# Designing a minibinder against an eL8/eL30/eS12/Gadd45 domain protein

The target is the ribosomal protein eL8/eL30/eS12/Gadd45 domain-containing protein from Bacillota.

Target sequence: MKSVLNLLGITRKAGKLTLGFTATSLAIKKGRILIVVMTKDSSPNTTEKIERLCKKYQVDIYYLFNQIELGRALGKSNLTVVGVASKEMASTIKKQILSARME

Starting binder sequence: MYLSEDQRYVVNSAILYLSYFEEMGSSGEAIAEAVRAVYLAIAENLKNYSPDPGAYGEFKSRYEEIVGKNPDDPLEALREFKAYLKSIL

Predicted starting complex, target first:
Amino acid sequence: MKSVLNLLGITRKAGKLTLGFTATSLAIKKGRILIVVMTKDSSPNTTEKIERLCKKYQVDIYYLFNQIELGRALGKSNLTVVGVASKEMASTIKKQILSARME
Amino acid sequence: MYLSEDQRYVVNSAILYLSYFEEMGSSGEAIAEAVRAVYLAIAENLKNYSPDPGAYGEFKSRYEEIVGKNPDDPLEALREFKAYLKSIL
Repeated sequence: MKSVLNLLGITRKAGKLTLGFTATSLAIKKGRILIVVMTKDSSPNTTEKIERLCKKYQVDIYYLFNQIELGRALGKSNLTVVGVASKEMASTIKKQILSARME
Repeated sequence: MYLSEDQRYVVNSAILYLSYFEEMGSSGEAIAEAVRAVYLAIAENLKNYSPDPGAYGEFKSRYEEIVGKNPDDPLEALREFKAYLKSIL
């Protein structure tokens, strides 16, 4: 799973990562988000809101990390949700999530 | 150059990232963006966390050489940069 955090960091450097609930929600509604990564310790209200948007706009959700882990990897104190705004980078991250789960 | 265990994980992740872009048959533009993003992520890590002040400069010089000799061939730049990353593990 550390490799997935590193891939998210690279995606941020490419300018293809939305950080946080507000930015990610807006980008989902604009059809710019291919996948969402949400932390396992997100509040039920935040989780429900993001799940509803992702279902409506056919965006896959992955539940990984905690807020401190995700925040630290991306230069924030904490962070509950990020969105990936590139088809290629989303495919790369999805493949690594599946690979890391099998290890 | 010397890499910490955490830095080796970053480099391995970057190699994987570039390999996926190569496999997908991505556009040259997407490939160039991926190479630059990998460079920026590793360069920032080396600058912030390497005890060797020469590591960042060496990494930057090698990146610039690779992209500079492949200005119209992003796929070849990706392949050479990936080979360089493997060489520093």

All the structures and outcomes here are computed predictions, and none has been checked by experiment.

## 1. Tyr17 to Leu

Replacing Tyr17 with Leu in the binder's first helix improves the modelled interface by a large margin. The tyrosine lies against a mostly nonpolar patch formed by the target's Leu7, Ile10, Met89 and Thr92. Leucine keeps the contacts with Ile10, Met89 and Thr92, and probably fits between them more comfortably than a broad, rigid ring. This variant becomes the working design.

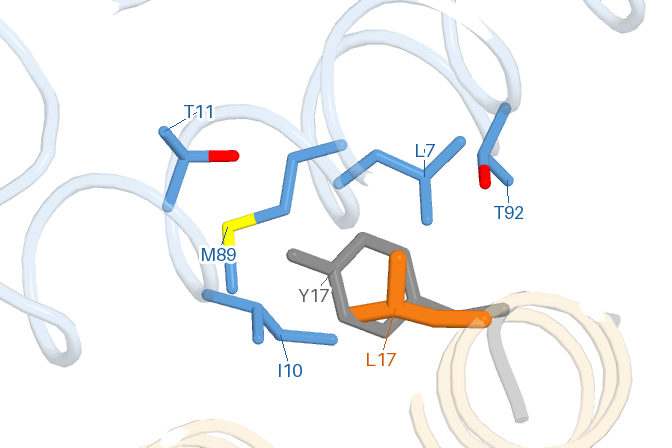
Tyr17 to Leu, with the old side chain in gray, the new one in orange, and target residues including Ile10, Met89 and Thr92 in blue. Only one of the repeated predictions is pictured each time, with dashes for its possible hydrogen bonds; the discussion ignores those that don't recur across predictions.

## 2. Leu17 to Trp

At the same position, Leu17 to Trp scores far below the working design. Tryptophan reaches the target's Leu7 as well as Ile10, Met89 and Thr92, and the contacts of the binder's Ser13 and Tyr20 shift around it. Both aromatic residues fare much worse than leucine, which suggests that their bulk disturbs how the helix sits. Leu17 stays.

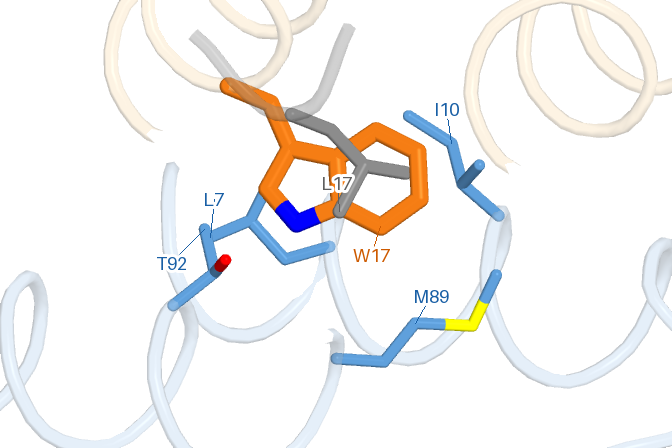
Leu17 to Trp beside the target's Leu7, Ile10, Met89 and Thr92.

## 3. Ala41 to Glu

With Ala41 to Glu in the binder's second helix, the modelled interaction gets stronger. Alanine touches only the target's Ile10. Glutamate keeps that contact, extends to Gly9 and forms a salt bridge with Lys13, although the binder's Met24 loses touch with the target's Glu88. The gain plausibly comes from pairing a negative charge with the lysine while preserving the packing. Glu41 joins the working design.

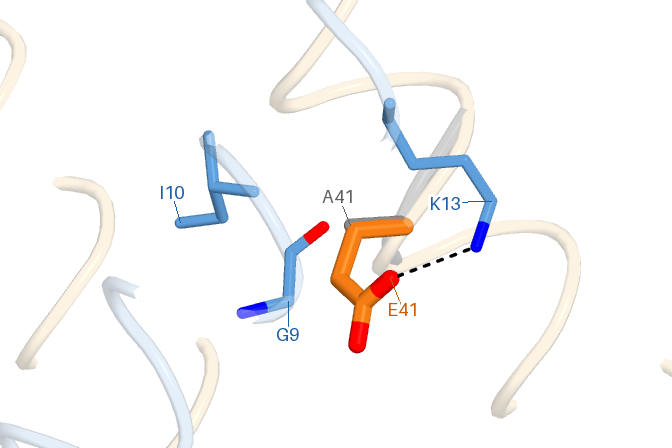
Ala41 to Glu with the target's Gly9, Ile10 and Lys13.

## 4. Phe21 to Arg

Phe21 to Arg, in the first helix, underperforms badly in silico. The phenylalanine rests against the target's Glu88 and Met89. Arginine forms a salt bridge with Glu88 and hydrogen bonds to its backbone and to Thr92, but gives up Met89. The binder's Leu17 also loses contact with the target's Thr92. The new polar bonds apparently cannot make up for the lost nonpolar packing, so Phe21 is kept.

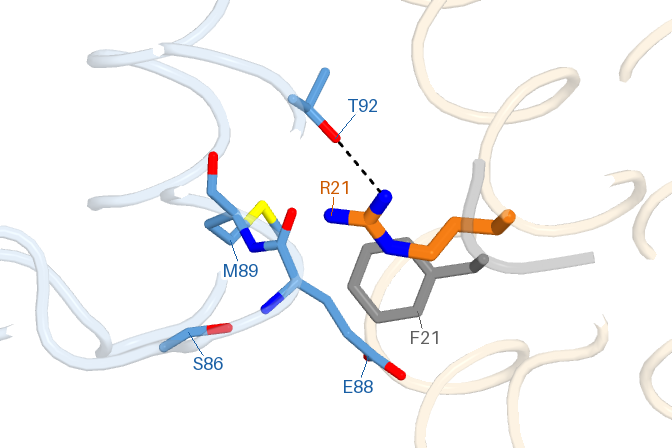
Phe21 to Arg near the target's Ser86, Glu88, Met89 and Thr92.

## 5. Ala55 to Arg

In the binder's third helix, Ala55 to Arg scores about level with the working design. Neither side chain makes a lasting contact with the target, so the added charge presumably has nothing to act on. The replacement is not carried forward.

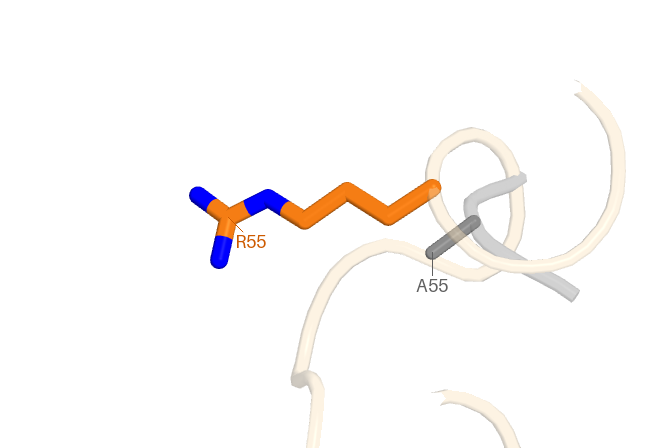
Ala55 to Arg, with no target residue close enough to be drawn.

## 6. Ala14 to Leu

The modelled interface deteriorates sharply with Ala14 to Leu in the binder's first helix. The alanine only grazes the target's Ile10, which might look like room to grow. The leucine variant cannot be placed reliably on the target, however, so its contacts are unknown. One reading is that the space here fits little more than a methyl group. The working design keeps alanine.

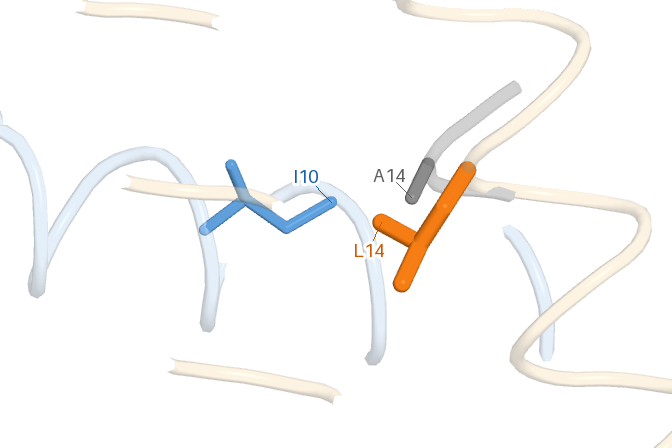
The binder's Ala14 to Leu beside the target's Ile10.

## 7. Asp6 to Glu

Asp6 to Glu, early in the first helix, leaves the modelled interaction essentially unchanged. Both acids form a salt bridge with the target's Lys2, and the longer glutamate also lies against it. The charge pairing seems to tolerate either length, and Asp6 stays.

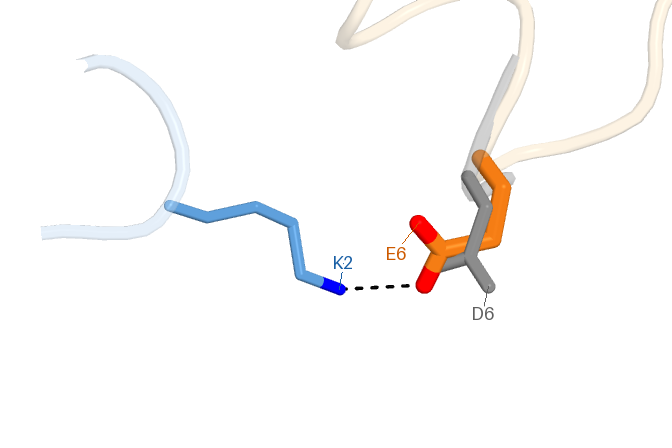
Asp6 to Glu next to the target's Lys2.

## 8. Tyr9 to Trp

One turn along that helix, Tyr9 to Trp performs much like the working design in silico. Either ring leans on the target's Lys2, and the larger one finds no new partner, which may be why it adds nothing. Tyr9 is retained.

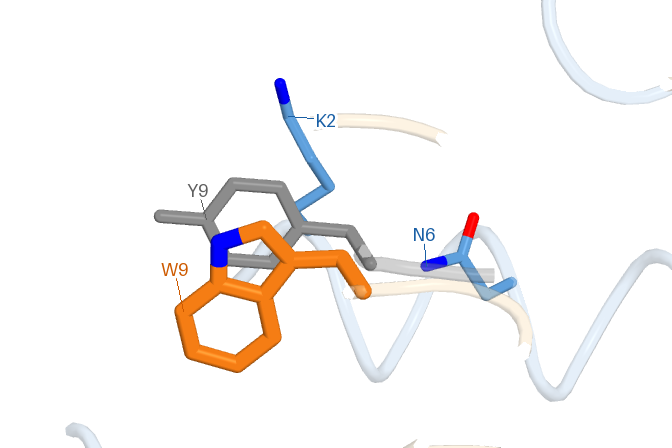
Tyr9 to Trp with the target's Lys2 and Asn6.

## 9. Ala37 to Tyr

The variant with Ala37 to Tyr in the second helix is expected to be a much weaker binder. Alanine nestles against the target's Lys13 and Ala14, whereas tyrosine yields no trustworthy arrangement of the complex. A small side chain lets helices approach closely, and a large ring probably obstructs that approach. The replacement is dropped.

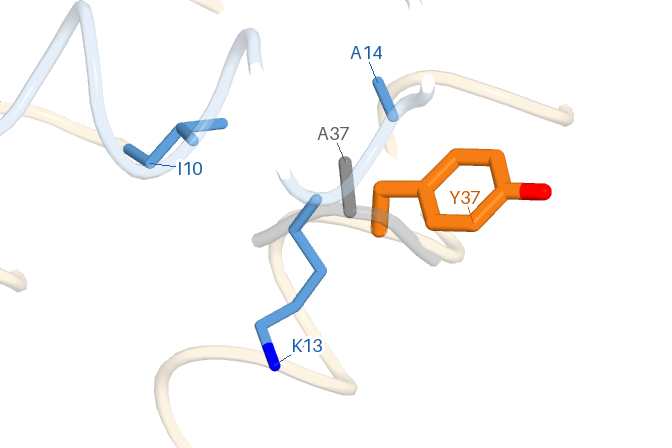
Ala37 to Tyr near the target's Ile10, Lys13 and Ala14.

## 10. Leu40 to Glu

Leu40 to Glu, also in the second helix, scores on a par with the working design. Like leucine, glutamate lies alongside the target's Lys13, but it forms no salt bridge. That lysine already pairs with the binder's Glu41 and Glu44, so another acid may have little to offer. Shifts elsewhere, including a hydrogen bond from the binder's Arg36 to the lysine's backbone, bring no net gain. Leu40 remains.

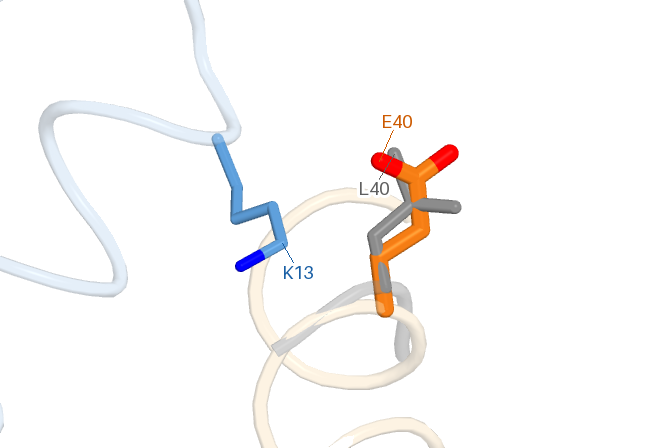
Leu40 to Glu beside the target's Lys13.

## 11. Ala37 to Gln

Back at position 37, Ala37 to Gln scores far below the working design. Again the binder has no dependable placement, so nothing shows what becomes of the contacts with the target's Lys13 and Ala14. Glutamine is slimmer and more flexible than tyrosine, and its similar result points to size as the likely problem, with or without a ring. Ala37 stays.

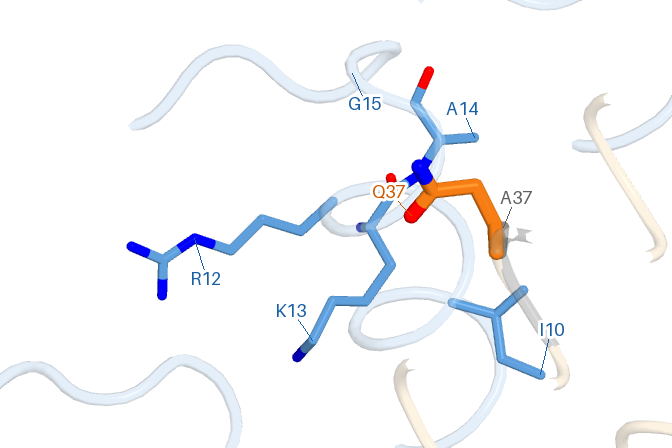
Ala37 to Gln, laid onto the working design's pose, with target residues including Ile10, Lys13 and Ala14.

## 12. Tyr20 to Thr

Tyr20 to Thr, in the first helix, outperforms the working design in silico. Tyrosine stretches across the target's Glu88, Ser91 and Lys95. Threonine keeps the Glu88 contact and makes a hydrogen bond to Thr92, while the binder's Met24 now meets the target's Lys87 and Glu88.

The shorter polar side chain may let this end of the helix settle closer. That seems to outweigh losses elsewhere: the binder's Ser13 gives up its hydrogen bond to the target's Asn6, and the binder's Leu17 slips away from the target's Leu7. Thr20 enters the working design.

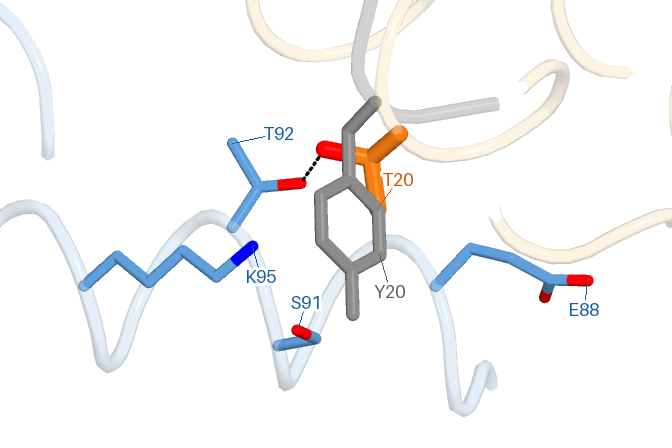
Tyr20 to Thr with the target's Glu88, Ser91, Thr92 and Lys95.

## 13. Glu33 to Met

The modelled interface holds steady with Glu33 to Met in the second helix. Both side chains touch the target's Ala14, and methionine also reaches Lys16 in the adjoining loop. The extra contact brings no clear benefit, so the working design keeps Glu33.

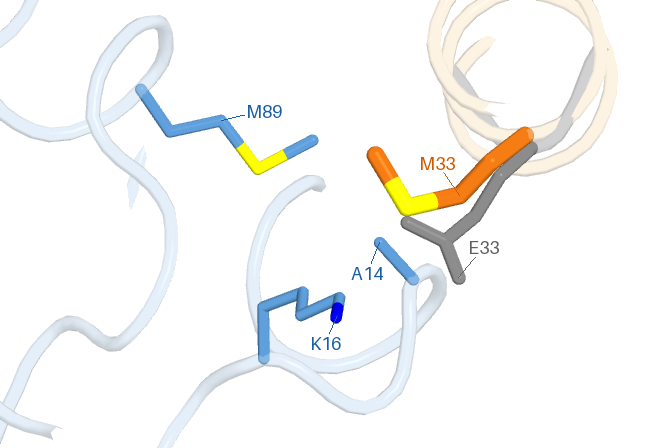
Glu33 to Met near the target's Ala14, Lys16 and Met89.

## 14. Leu17 to Gly

With Leu17 to Gly, the modelled interaction gets weaker. Leucine's packing against the target's Ile10, Met89 and Thr92 gives way to faint contact with Leu7 and Thr92, although the binder's Ser13 regains its hydrogen bond to the target's Asn6. Glycine probably leaves the nonpolar patch unfilled, and its flexibility may also loosen the first helix. Leu17 is kept.

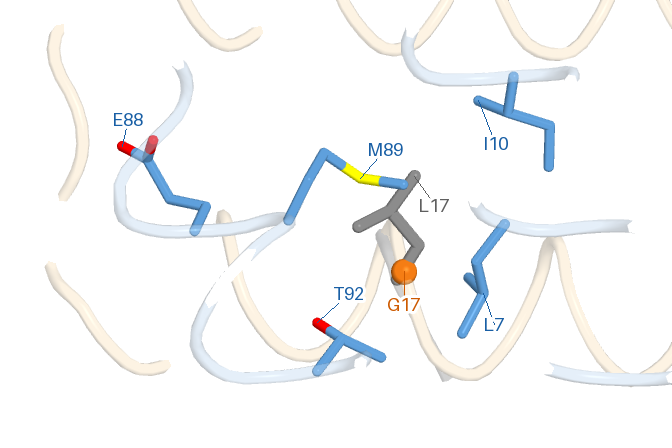
Leu17 to Gly among the target's Leu7, Ile10, Glu88, Met89 and Thr92.

## 15. Val38 to Leu

Val38 to Leu, in the second helix, underperforms in silico by a wide margin. Both residues contact the target's Ile10, so the visible differences lie elsewhere. The binder's Leu17 loses its own contact with Ile10, and the binder's Glu33 parts from the target's Ala14. Leucine's longer reach seems to upset the shared packing around that isoleucine. Val38 remains.

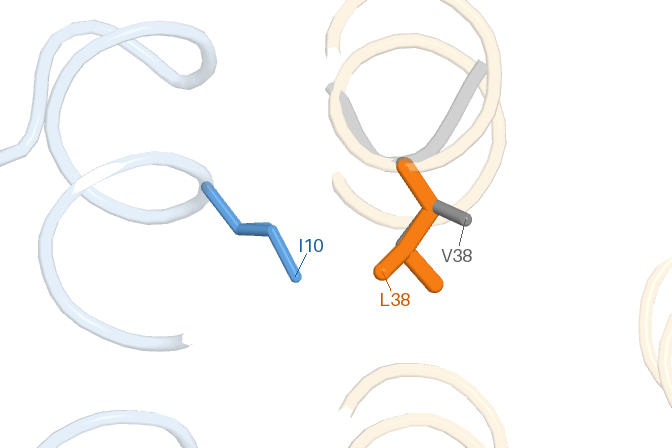
Val38 to Leu beside the target's Ile10.

## 16. Leu17 to Met

Leu17 to Met scores about the same as the working design. Methionine preserves the contacts with the target's Ile10, Met89 and Thr92 and adds Leu7. Tyrosine and tryptophan touch those same residues yet fare much worse, so shape and flexibility probably matter more here than which neighbors are reached. The working design keeps leucine.

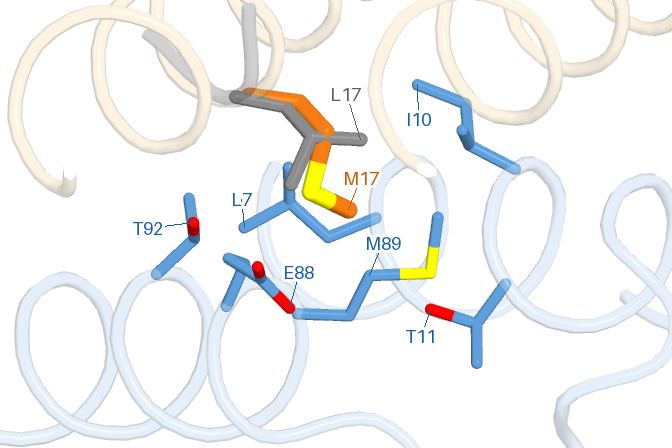
Leu17 to Met with target residues including Leu7, Ile10, Met89 and Thr92.

## The final design

The best design of the series combines Tyr17 to Leu, Tyr20 to Thr and Ala41 to Glu. Its interface is predicted with confidence, and it is expected to be a much stronger binder than the starting design.

Final binder sequence: MYLSEDQRYVVNSAILLLSTFEEMGSSGEAIAEAVRAVYLEIAENLKNYSPDPGAYGEFKSRYEEIVGKNPDDPLEALREFKAYLKSIL

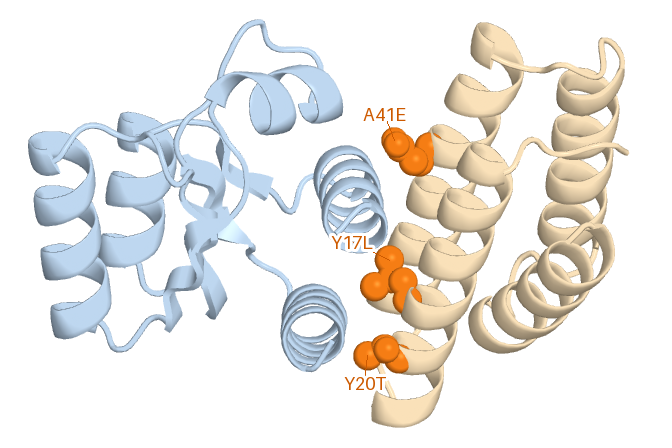
The whole final complex, with the target in pale blue, the binder in pale orange, and the side chains that differ from the start as orange spheres.

## What this target wants from a binder

The predictions favor a closely fitted nonpolar core against the target's Ile10, Met89 and Thr92. On the binder, that means leucine or methionine at position 17, phenylalanine at 21 and valine at 38. Binder positions 14 and 37 do best as alanine among the residues tried, probably because space is tight.

Around that core, the predictions favor well-placed polar groups. A threonine at binder position 20 bonds to the target's Thr92, and a glutamate at 41 joins the binder's Glu44 in pairing with the target's Lys13. Either acid serves at binder position 6, opposite the target's Lys2, while the replacements tried at 9, 33, 40 and 55 make little difference.

The changes to avoid in the binder are aromatic rings or glycine at 17, larger side chains at 14, 37 and 38, and trading the ring at 21 for arginine, even though that adds polar bonds.